The target was an alpha/beta hydrolase from Mycobacteriales, possibly a single domain of it: MYLAEFVAPGPLTDDIADELSWKTAEFTSRIVLIVHGRRVGAQCLSLCWKELKIRRGTAVAVTTDRGFHPPDLEDRRALKEFTELFQTLTARR

The starting binder was a nanobody: EVQLVESGGGLVQAGGSLRLFCAASGFTFDDHDDAWLRQAPGKRREWVALITSDGSTYYADSVKDRFTISRDNAKNTVSLQMNSLKPEDTAIYFCARFPAGYGPLWGQGTQVTVSS

Here is the predicted structure of the unmutated complex.
């Protein structure tokens, strides 16, 4: 299991949450978002992002595991690409 | 092989109800999320409802309180109860499964048409 922790540069929007949900479909890895002590599968962001109340300054953790193409390497790639996309999209304005 | 097959679509008048079914066959998973998505003509596919492996449910604002996703693990099926249907609900509806350690699985879709 791999972990990244960061502070959200900004809030989610419908479009950002949708793009992040679709990003998860590029990997076989299980991608979990941890915010305000709550764990959610990242694919559900399009539908649940408002409940997470993510704003500029919110602490965010992301974990990856169970990747298969290949094991461990995919989990590290998924973690890097998902967290970079999250930070890039939420920093734009 | 692993397949998702939707059924239950059709033509219905506004205010009516439909229940969609998604049957999964082949390899079984013990850790998966299931979702319904839809695509209206000329639009991008959008997320409609999701049920997580632990049973939590999430809905698009446009369908909240009208649609209900449920899963029967014994029958390996997922359903979407659609009530108070509106013309804007007209779309091809797809089921999807997200098993841990296996890439996402997509159904072929079922047409839902809501007439005014």
């Amino acid at each position: 299991m791999y972990l990244a922790e960061f502070v959200a540069p900004g809030p989610l929007t419908d479009d950002i949450a949708d793009e992040l949900s679709w990003k998860t479909a590029e990997f076989t890895s299980r991608i979990v978002l941890i915010v305000h002590g709550r764990r959610v599968g990242a694919q559900c962001l399009s539908l649940c992002w408002k409940e997470l109340k993510i704003r500029r300054g919110t602490a965010v953790a992301v974990t990856t595991d169970r990747g298969f193409h290949p094991p461990d390497l995919e989990d590290r790639r998924a973690l890097k690409e998902f967290t970079e996309l999250f930070q890039t999209l939420t920093a734009r304005r | 092989e692993v397949q998702l097959v939707e059924s239950g679509g059709g033509l219905v008048q506004a205010g009516g109800s439909l229940r969609l079914f998604c049957a999964a066959s082949g390899f079984t998973f013990d850790d998966h999320d299931d979702a319904w998505l839809r695509q209206a003509p000329g639009k991008r596919r959008e997320w409609v409802a999701l049920i997580t492996s632990d049973g939590s449910t999430y809905y698009a604002d446009s369908v909240k309180d009208r649609f209900t996703i449920s899963r029967d693990n014994a029958k390996n099926t997922v359903s979407l109860q659609m009530n108070s249907l509106k013309p804007e609900d007209t779309a091809i509806y797809f089921c999807a499964r997200f098993p841990a350690g296996y890439g996402p699985l997509w159904g072929q879709g079922t047409q839902v048409t809501v007439s005014s």

Both chains are numbered sequentially. The target site comprised a helical patch around Trp22, a helical stretch from Gln43 to Glu51, the strand residues Arg30 and Arg38, and loop residues including Thr28, Arg66 and Phe68. The nanobody's framework initially covered Trp22, its CDR2 lay along the Gln43 helix, and CDR1 and CDR3 reached Arg66. All structures and outcomes below were computed, and none was measured in a laboratory. Each step was compared with the parent sequence, the best design up to that point.

## Step 1: D33T+Y58K

Binder Asp33 (CDR1) hydrogen-bonded to target Gln43, while Tyr58 (CDR2) rested on target Cys44, Leu47 and Cys48. Predicted binding was greatly reduced. No reliable pose emerged, perhaps because a polar contact and an aromatic surface were removed together.

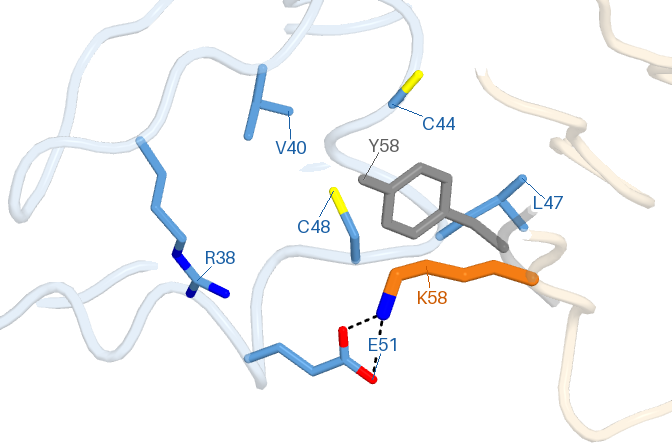
Y58K near target Cys44, Leu47 and Cys48, with the old side chain gray, the new one orange and target residues blue. Only one of the repeated predictions is pictured each time, with dashes for its possible hydrogen bonds; some don't hold up in repeat predictions, and the text doesn't count them.

## Step 2: L50F+S56R

In CDR2, Leu50 lay against target Gln43 and Cys44, and Ser56 had no stable partner. The variant came out ahead in the prediction and became the parent sequence. Phe50 kept both contacts, plausibly covering the helix more fully, and binder Tyr58 gained packing and a hydrogen bond with target Glu51. Arg56 sat near the like-charged target Arg38, so its contacts suggested no benefit.

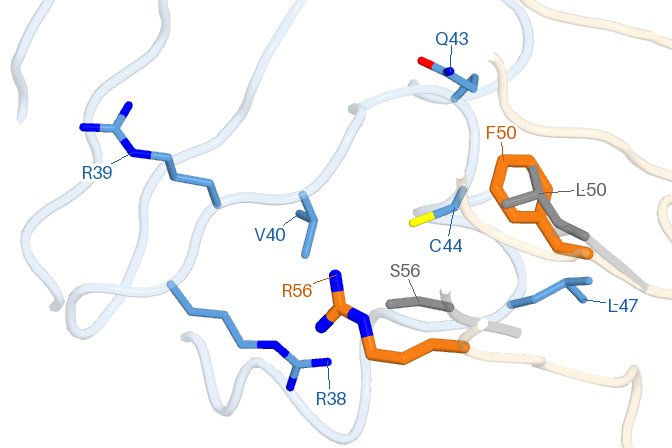
L50F+S56R near target Arg38, Gln43 and Cys44.

## Step 3: R56D+Y102R

Binder Arg56 neighboured target Arg38, and Tyr102 (CDR3) grazed target Thr28. The predicted effect was negative. Asp56 found no partner despite its complementary charge, and Arg102 only brushed Thr28 and Phe68. Binder Tyr58 lost its hold on Glu51, which may explain the decline.

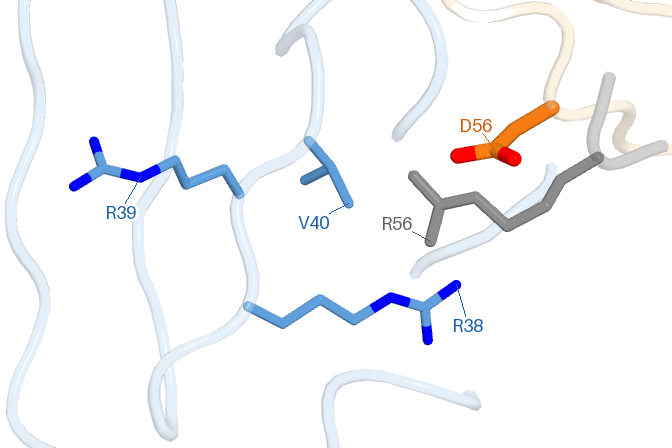
R56D near target Arg38, Arg39 and Val40.

## Step 4: D31A+Y58R

Binder Asp31 (CDR1) formed a salt bridge with target Arg30. Tyr58 hydrogen-bonded to target Arg38 and Glu51 and lay on Leu47, Cys48 and Glu51. This design was expected to be a much weaker binder. Its placement was uncertain, and either the lost charge pair or the lost ring could have been responsible.

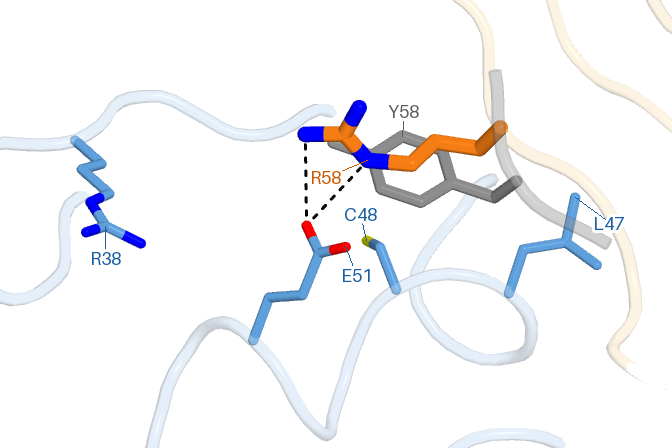
Y58R near target Arg38, Leu47, Cys48 and Glu51.

## Step 5: F50L+Y58H+G101W

Binder Phe50 and Tyr58 covered the target's Gln43 helix, and Gly101 (CDR3) lightly touched Thr28 and Arg66. The variant fell far behind in the prediction, with no dependable pose. Smaller CDR2 side chains may have loosened the packing, or tryptophan may have crowded CDR3.

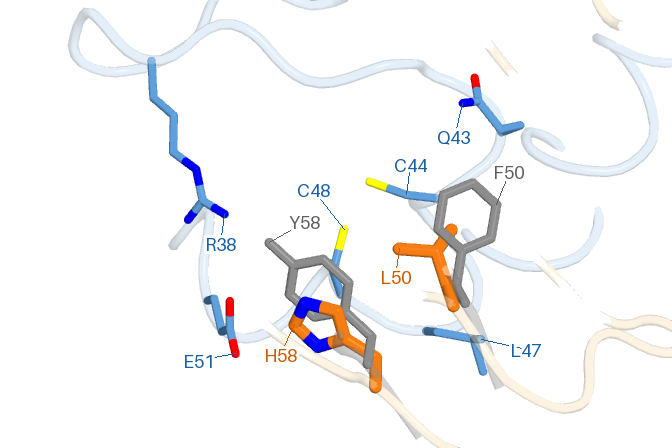
Y58H+F50L near target Gln43, Cys44, Leu47 and Glu51.

## Step 6: Y58R+A100Y+G101E

Binder Tyr58 bridged target Arg38 and Glu51, Ala100 (CDR3) rested on target Arg66, and Gly101 skimmed Thr28 and Arg66. The replacements were predicted to destabilize the complex severely. With no trustworthy pose, the loss of the ring could not be separated from the added bulk in CDR3.

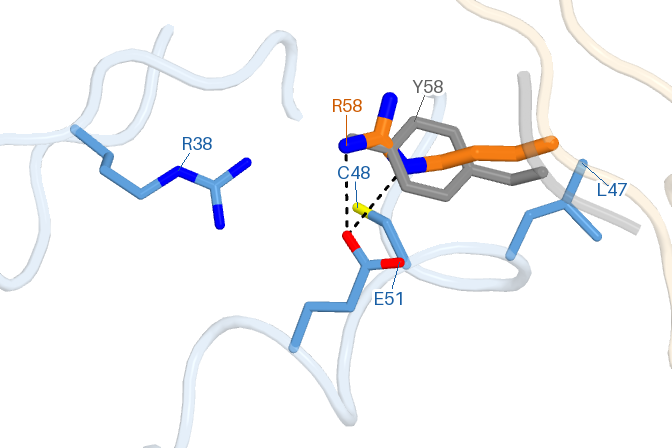
Y58R beside target Arg38, Leu47, Cys48 and Glu51.

## Step 7: F50L+R56Q+G101D

Binder Phe50 contacted target Gln43 and Cys44, Arg56 was near Arg38, and Gly101 lay at the edge of Thr28 and Arg66. Predicted binding was reduced. Leu50 retained only Cys44, Gln56 grazed Arg38, and Asp101 met Arg66 without a salt bridge. Thinner coverage of the helix was one plausible cause.

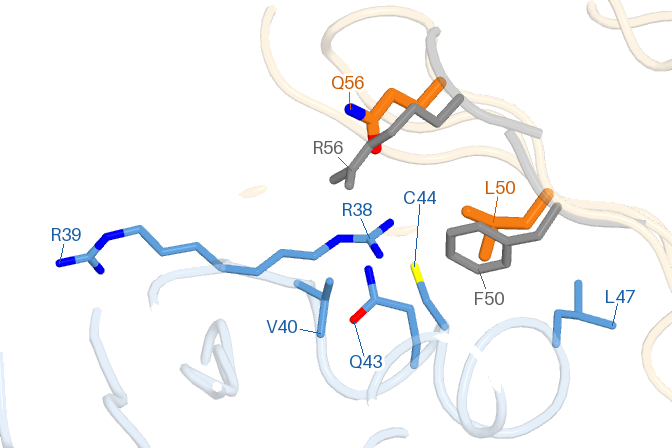
F50L+R56Q near target Arg38, Gln43 and Cys44.

## Step 8: D31F+R56M+F98L

Binder Asp31 paired with target Arg30, Arg56 adjoined Arg38, and Phe98 (CDR3) leaned on Gln43. The predicted effect was strongly negative, and the nanobody could not be placed reliably. Phenylalanine cannot supply the charge of Asp31, although the other replacements may also have contributed.

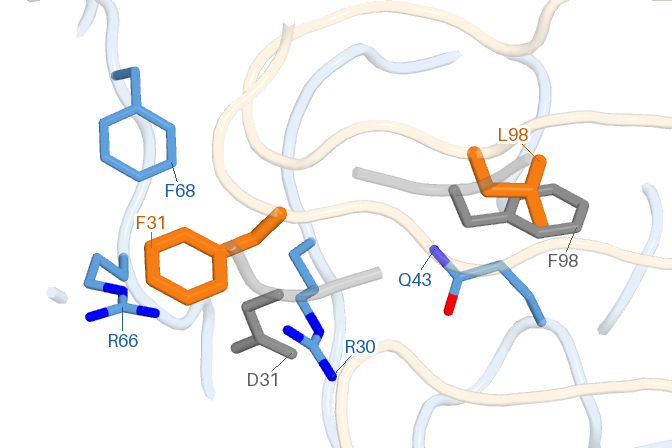
D31F+F98L near target Arg30, Gln43 and Arg66.

## Step 9: R56E+Y58K

Binder Arg56 lay beside target Arg38, and Tyr58 hydrogen-bonded to Arg38 and Glu51. The pair came out behind in the prediction. Lys58 kept contact with Leu47 and Cys48 and formed a salt bridge with Glu51, but Glu56 approached that same acidic residue, and binder Asp33 lost its bond to Gln43. Repulsion and the missing ring may have outweighed the new charge pair.

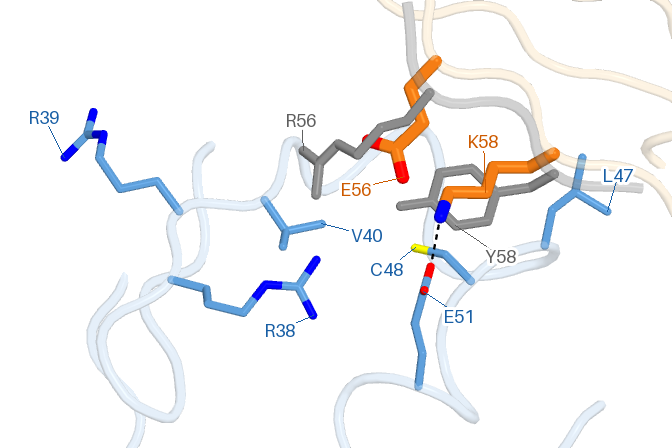
Y58K+R56E near target Arg38, Leu47 and Glu51.

## Step 10: D31M+D33N

These CDR1 aspartates engaged target Arg30 and Gln43, respectively. A far weaker binder was expected, and no pose was well supported. Removing both negative charges probably suited this arginine-rich surface poorly.

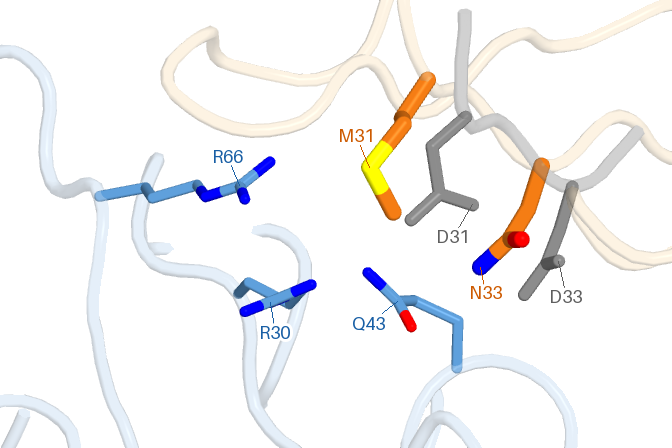
D31M+D33N near target Arg30, Gln43 and Arg66.

## Step 11: D33N+Y59F+P104E

Binder Asp33 bonded to target Gln43, Tyr59 (CDR2) brushed Leu47, and Pro104 (CDR3) sat on Ala25. Predicted binding dropped sharply, leaving the pose unresolved. Among several possible causes, glutamate would have brought a charge to a small nonpolar contact and removed proline's rigidity.

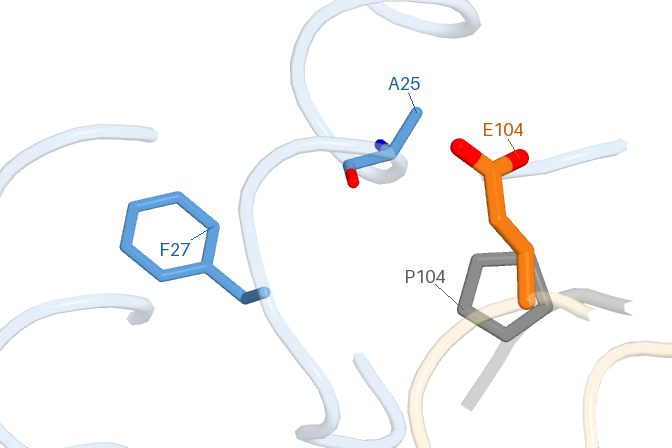
P104E near target Ala25 and Phe27.

## Step 12: D33Y+A100G+G103D

Binder Asp33 bonded to target Gln43, Ala100 touched Arg66, and Gly103 (CDR3) skimmed Phe27 and Thr28. The changes were predicted to destabilize the complex. Tyr33 spread over Gly41, Gln43 and Cys44, Gly100 had no lasting contact, and Asp103 grazed Thr28. Binder Tyr58 lost its bonds to Arg38 and Glu51, suggesting that the new ring disturbed CDR2.

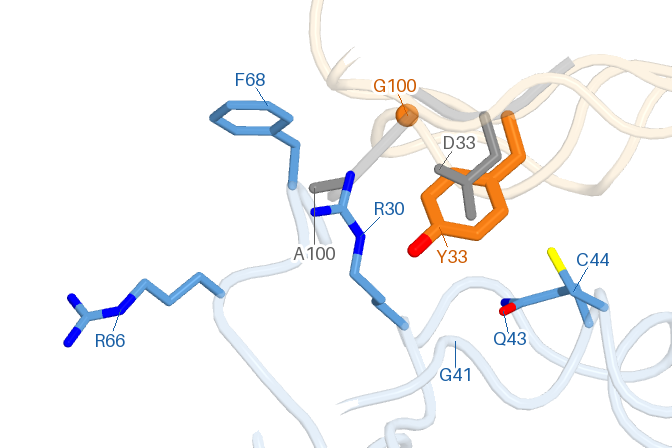
D33Y+A100G near target Gly41, Gln43, Cys44 and Arg66.

## Step 13: Y58L+G101I+Y102F

Binder Tyr58 linked target Arg38 and Glu51, while Gly101 and Tyr102 made glancing contact around Thr28. This variant was expected to be a weaker binder. Leu58 lay on target Cys44, Leu47 and Cys48, Ile101 reached Phe68 and made a backbone hydrogen bond to His69, and Phe102 rested on His69. These contacts apparently did not compensate for the hydrogen bonds of Tyr58.

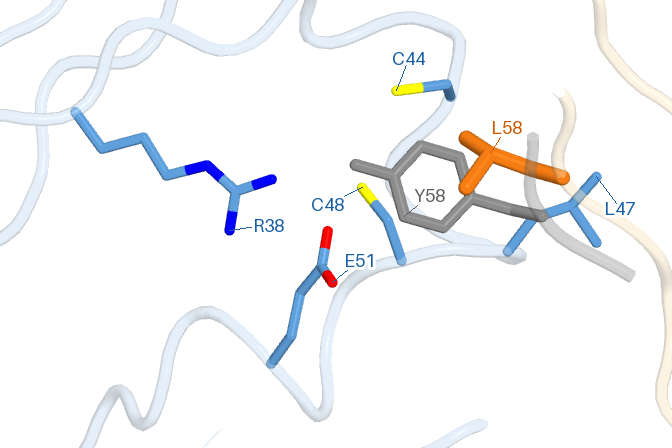
Y58L near target Cys44, Leu47, Cys48 and Glu51.

## Step 14: A100G+Y102R

Binder Ala100 rested on target Arg66, and Tyr102 grazed Thr28. Predicted binding was improved, and both replacements entered the parent sequence. The Gly100 backbone hydrogen-bonded to Arg66, while Arg102 bonded to the Arg66 backbone and lay against Arg66 and Phe68. Glycine may have let the loop settle closer. Each replacement had appeared in a losing combination, so its value seemed to depend on context.

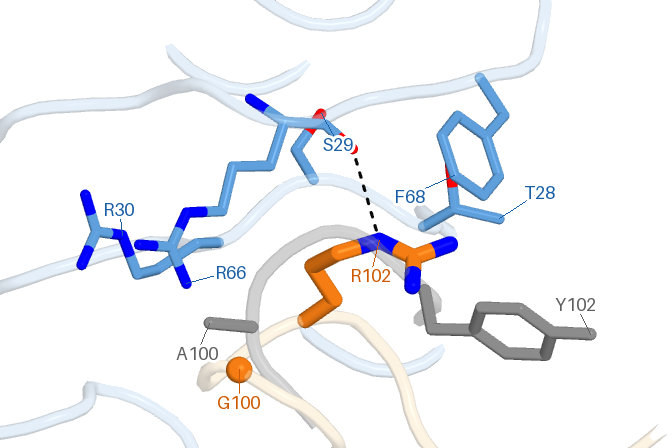
Y102R+A100G near target Thr28, Arg66 and Phe68, with the old binder laid onto the new pose.

## Step 15: G100R+R102S

Binder Gly100 and Arg102 both hydrogen-bonded to target Arg66, and Arg102 also touched Phe68. The predicted effect was large and negative. Arg100 pressed against target Arg30 and Arg66, Ser102 kept only Phe68, and binder Asp31 lost a salt bridge to Arg66. Charge repulsion and lost hydrogen bonds probably both mattered.

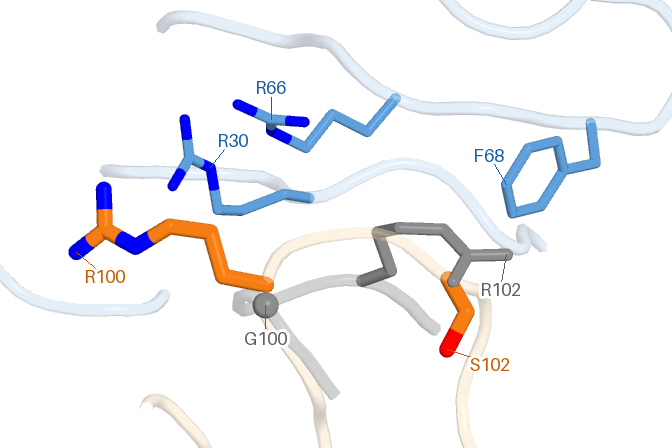
R102S+G100R near target Arg30, Arg66 and Phe68, with the old binder laid onto the new pose.

## Step 16: Y58T+G100L

Binder Tyr58 covered target Leu47 and Cys48 and bonded to Glu51, and the Gly100 backbone bonded to Arg66. The design came out far behind in the prediction and had no credible pose. Threonine was probably too short to reach Glu51, and leucine may have obstructed the loop's approach.

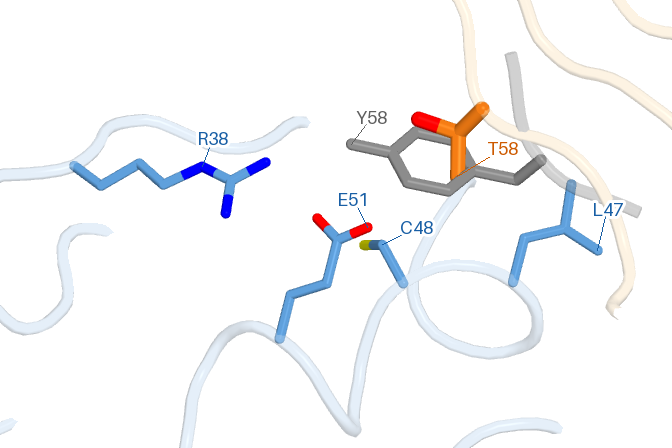
Y58T near target Leu47, Cys48 and Glu51.

## Step 17: F29P+Y58R+F98L

Binder Phe29 (CDR1) brushed target Arg66, Tyr58 held Leu47, Cys48 and Glu51, and Phe98 lay on Gln43. Predicted binding was much reduced. In a shifted pose, Pro29 had no partner and Leu98 kept Gln43. Arg58 touched Cys44 and Leu47 and paired with Glu51, but took over from binder Arg56 beside target Arg38, where repulsion may have offset that salt bridge.

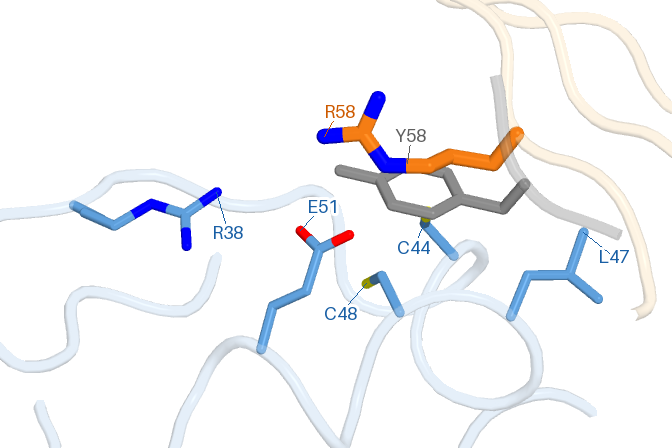
Y58R near target Arg38, Cys44, Leu47 and Glu51.

## Step 18: Y58F+G103A

Binder Tyr58 hydrogen-bonded to target Glu51, and Gly103 shared a backbone hydrogen bond with target Thr28. These small changes were predicted to destabilize the complex greatly. Phe58 preserved the packing on Leu47, Cys48 and Glu51 but lacked the bonding hydroxyl, and Ala103 merely skimmed Ala25, Phe27 and Thr28. Either lost hydrogen bond could account for the result.

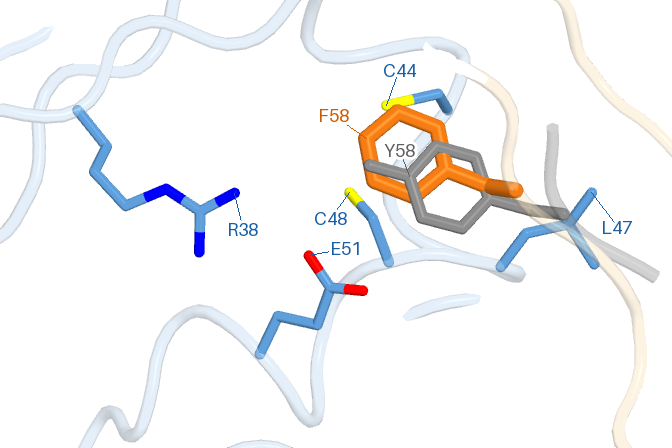
Y58F near target Leu47, Cys48 and Glu51.

## Step 19: F29N+H32Y+F98S

Binder Phe29 grazed target Arg66, His32 (CDR1) had no regular partner, and Phe98 rested on Gln43. The variant was expected to be a stronger binder, and all three replacements were kept. The pose shifted: Asn29 hydrogen-bonded to Arg66, Tyr32 brushed it, and Ser98 lightly touched Ser29, Arg30 and Gln43. Binder Trp47 gained target Gln43, and Pro99 gained Arg30 and Arg66, while the Asp33–Gln43 bond and the Arg102–Phe68 contact disappeared. Removing bulky rings may have allowed closer seating, but no replacement was tested alone.

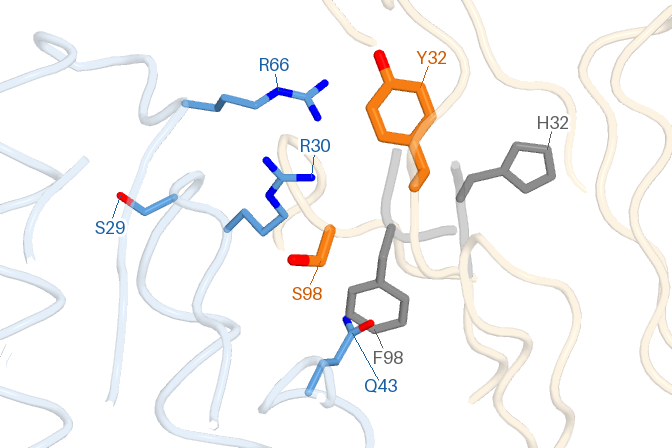
F98S+H32Y near target Ser29, Arg30, Gln43 and Arg66.

## The final design and the target's preferences

The best design combined F29N+H32Y+L50F+S56R+F98S+A100G+Y102R, had a confidently modelled interface, and came out far ahead of the starting nanobody in the prediction: EVQLVESGGGLVQAGGSLRLFCAASGFTNDDYDDAWLRQAPGKRREWVAFITSDGRTYYADSVKDRFTISRDNAKNTVSLQMNSLKPEDTAIYFCARSPGGRGPLWGQGTQVTVSS

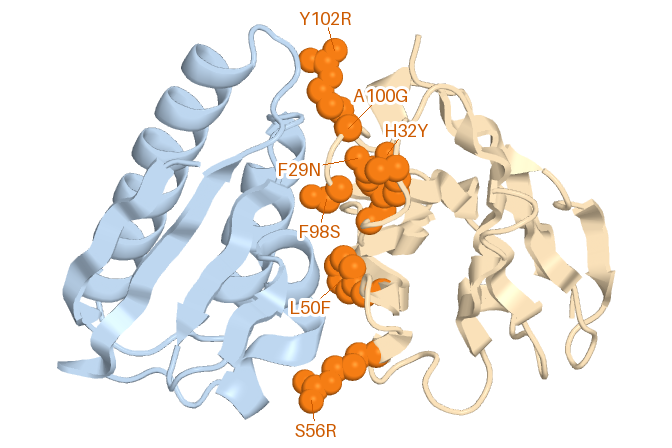
The final complex, with the target pale blue, the binder pale orange and side chains that differ from the start as orange spheres.

The predictions favored broad, largely aromatic coverage of the target's helices. Framework Leu37, Arg45 and Trp47, never varied, covered target Trp22, and binder Phe50 lay on target Gln43, Cys44 and Leu47. Binder position 58 appeared to need tyrosine, whose ring covered Leu47 and Cys48 while it hydrogen-bonded to Arg38 and Glu51. Every variant lacking it fell behind, although all carried other changes.

Around target Arg30 and Arg66, the predictions favored an acidic binder residue at 31, a hydrogen-bonding Asn29, and a compact CDR3 with Ser98, Pro99 and Gly100, whose backbone finally bonded to target Thr28. Binder Arg102 ended against Thr28 as well. Asp33 and Arg56 appeared worth keeping, though the final contacts did not explain why. The changes to avoid, on this combined evidence, were replacing Tyr58, neutralizing Asp31 or Asp33, placing an acid at 56, putting a bulky or positive side chain at 100, and enlarging Gly101 or Gly103.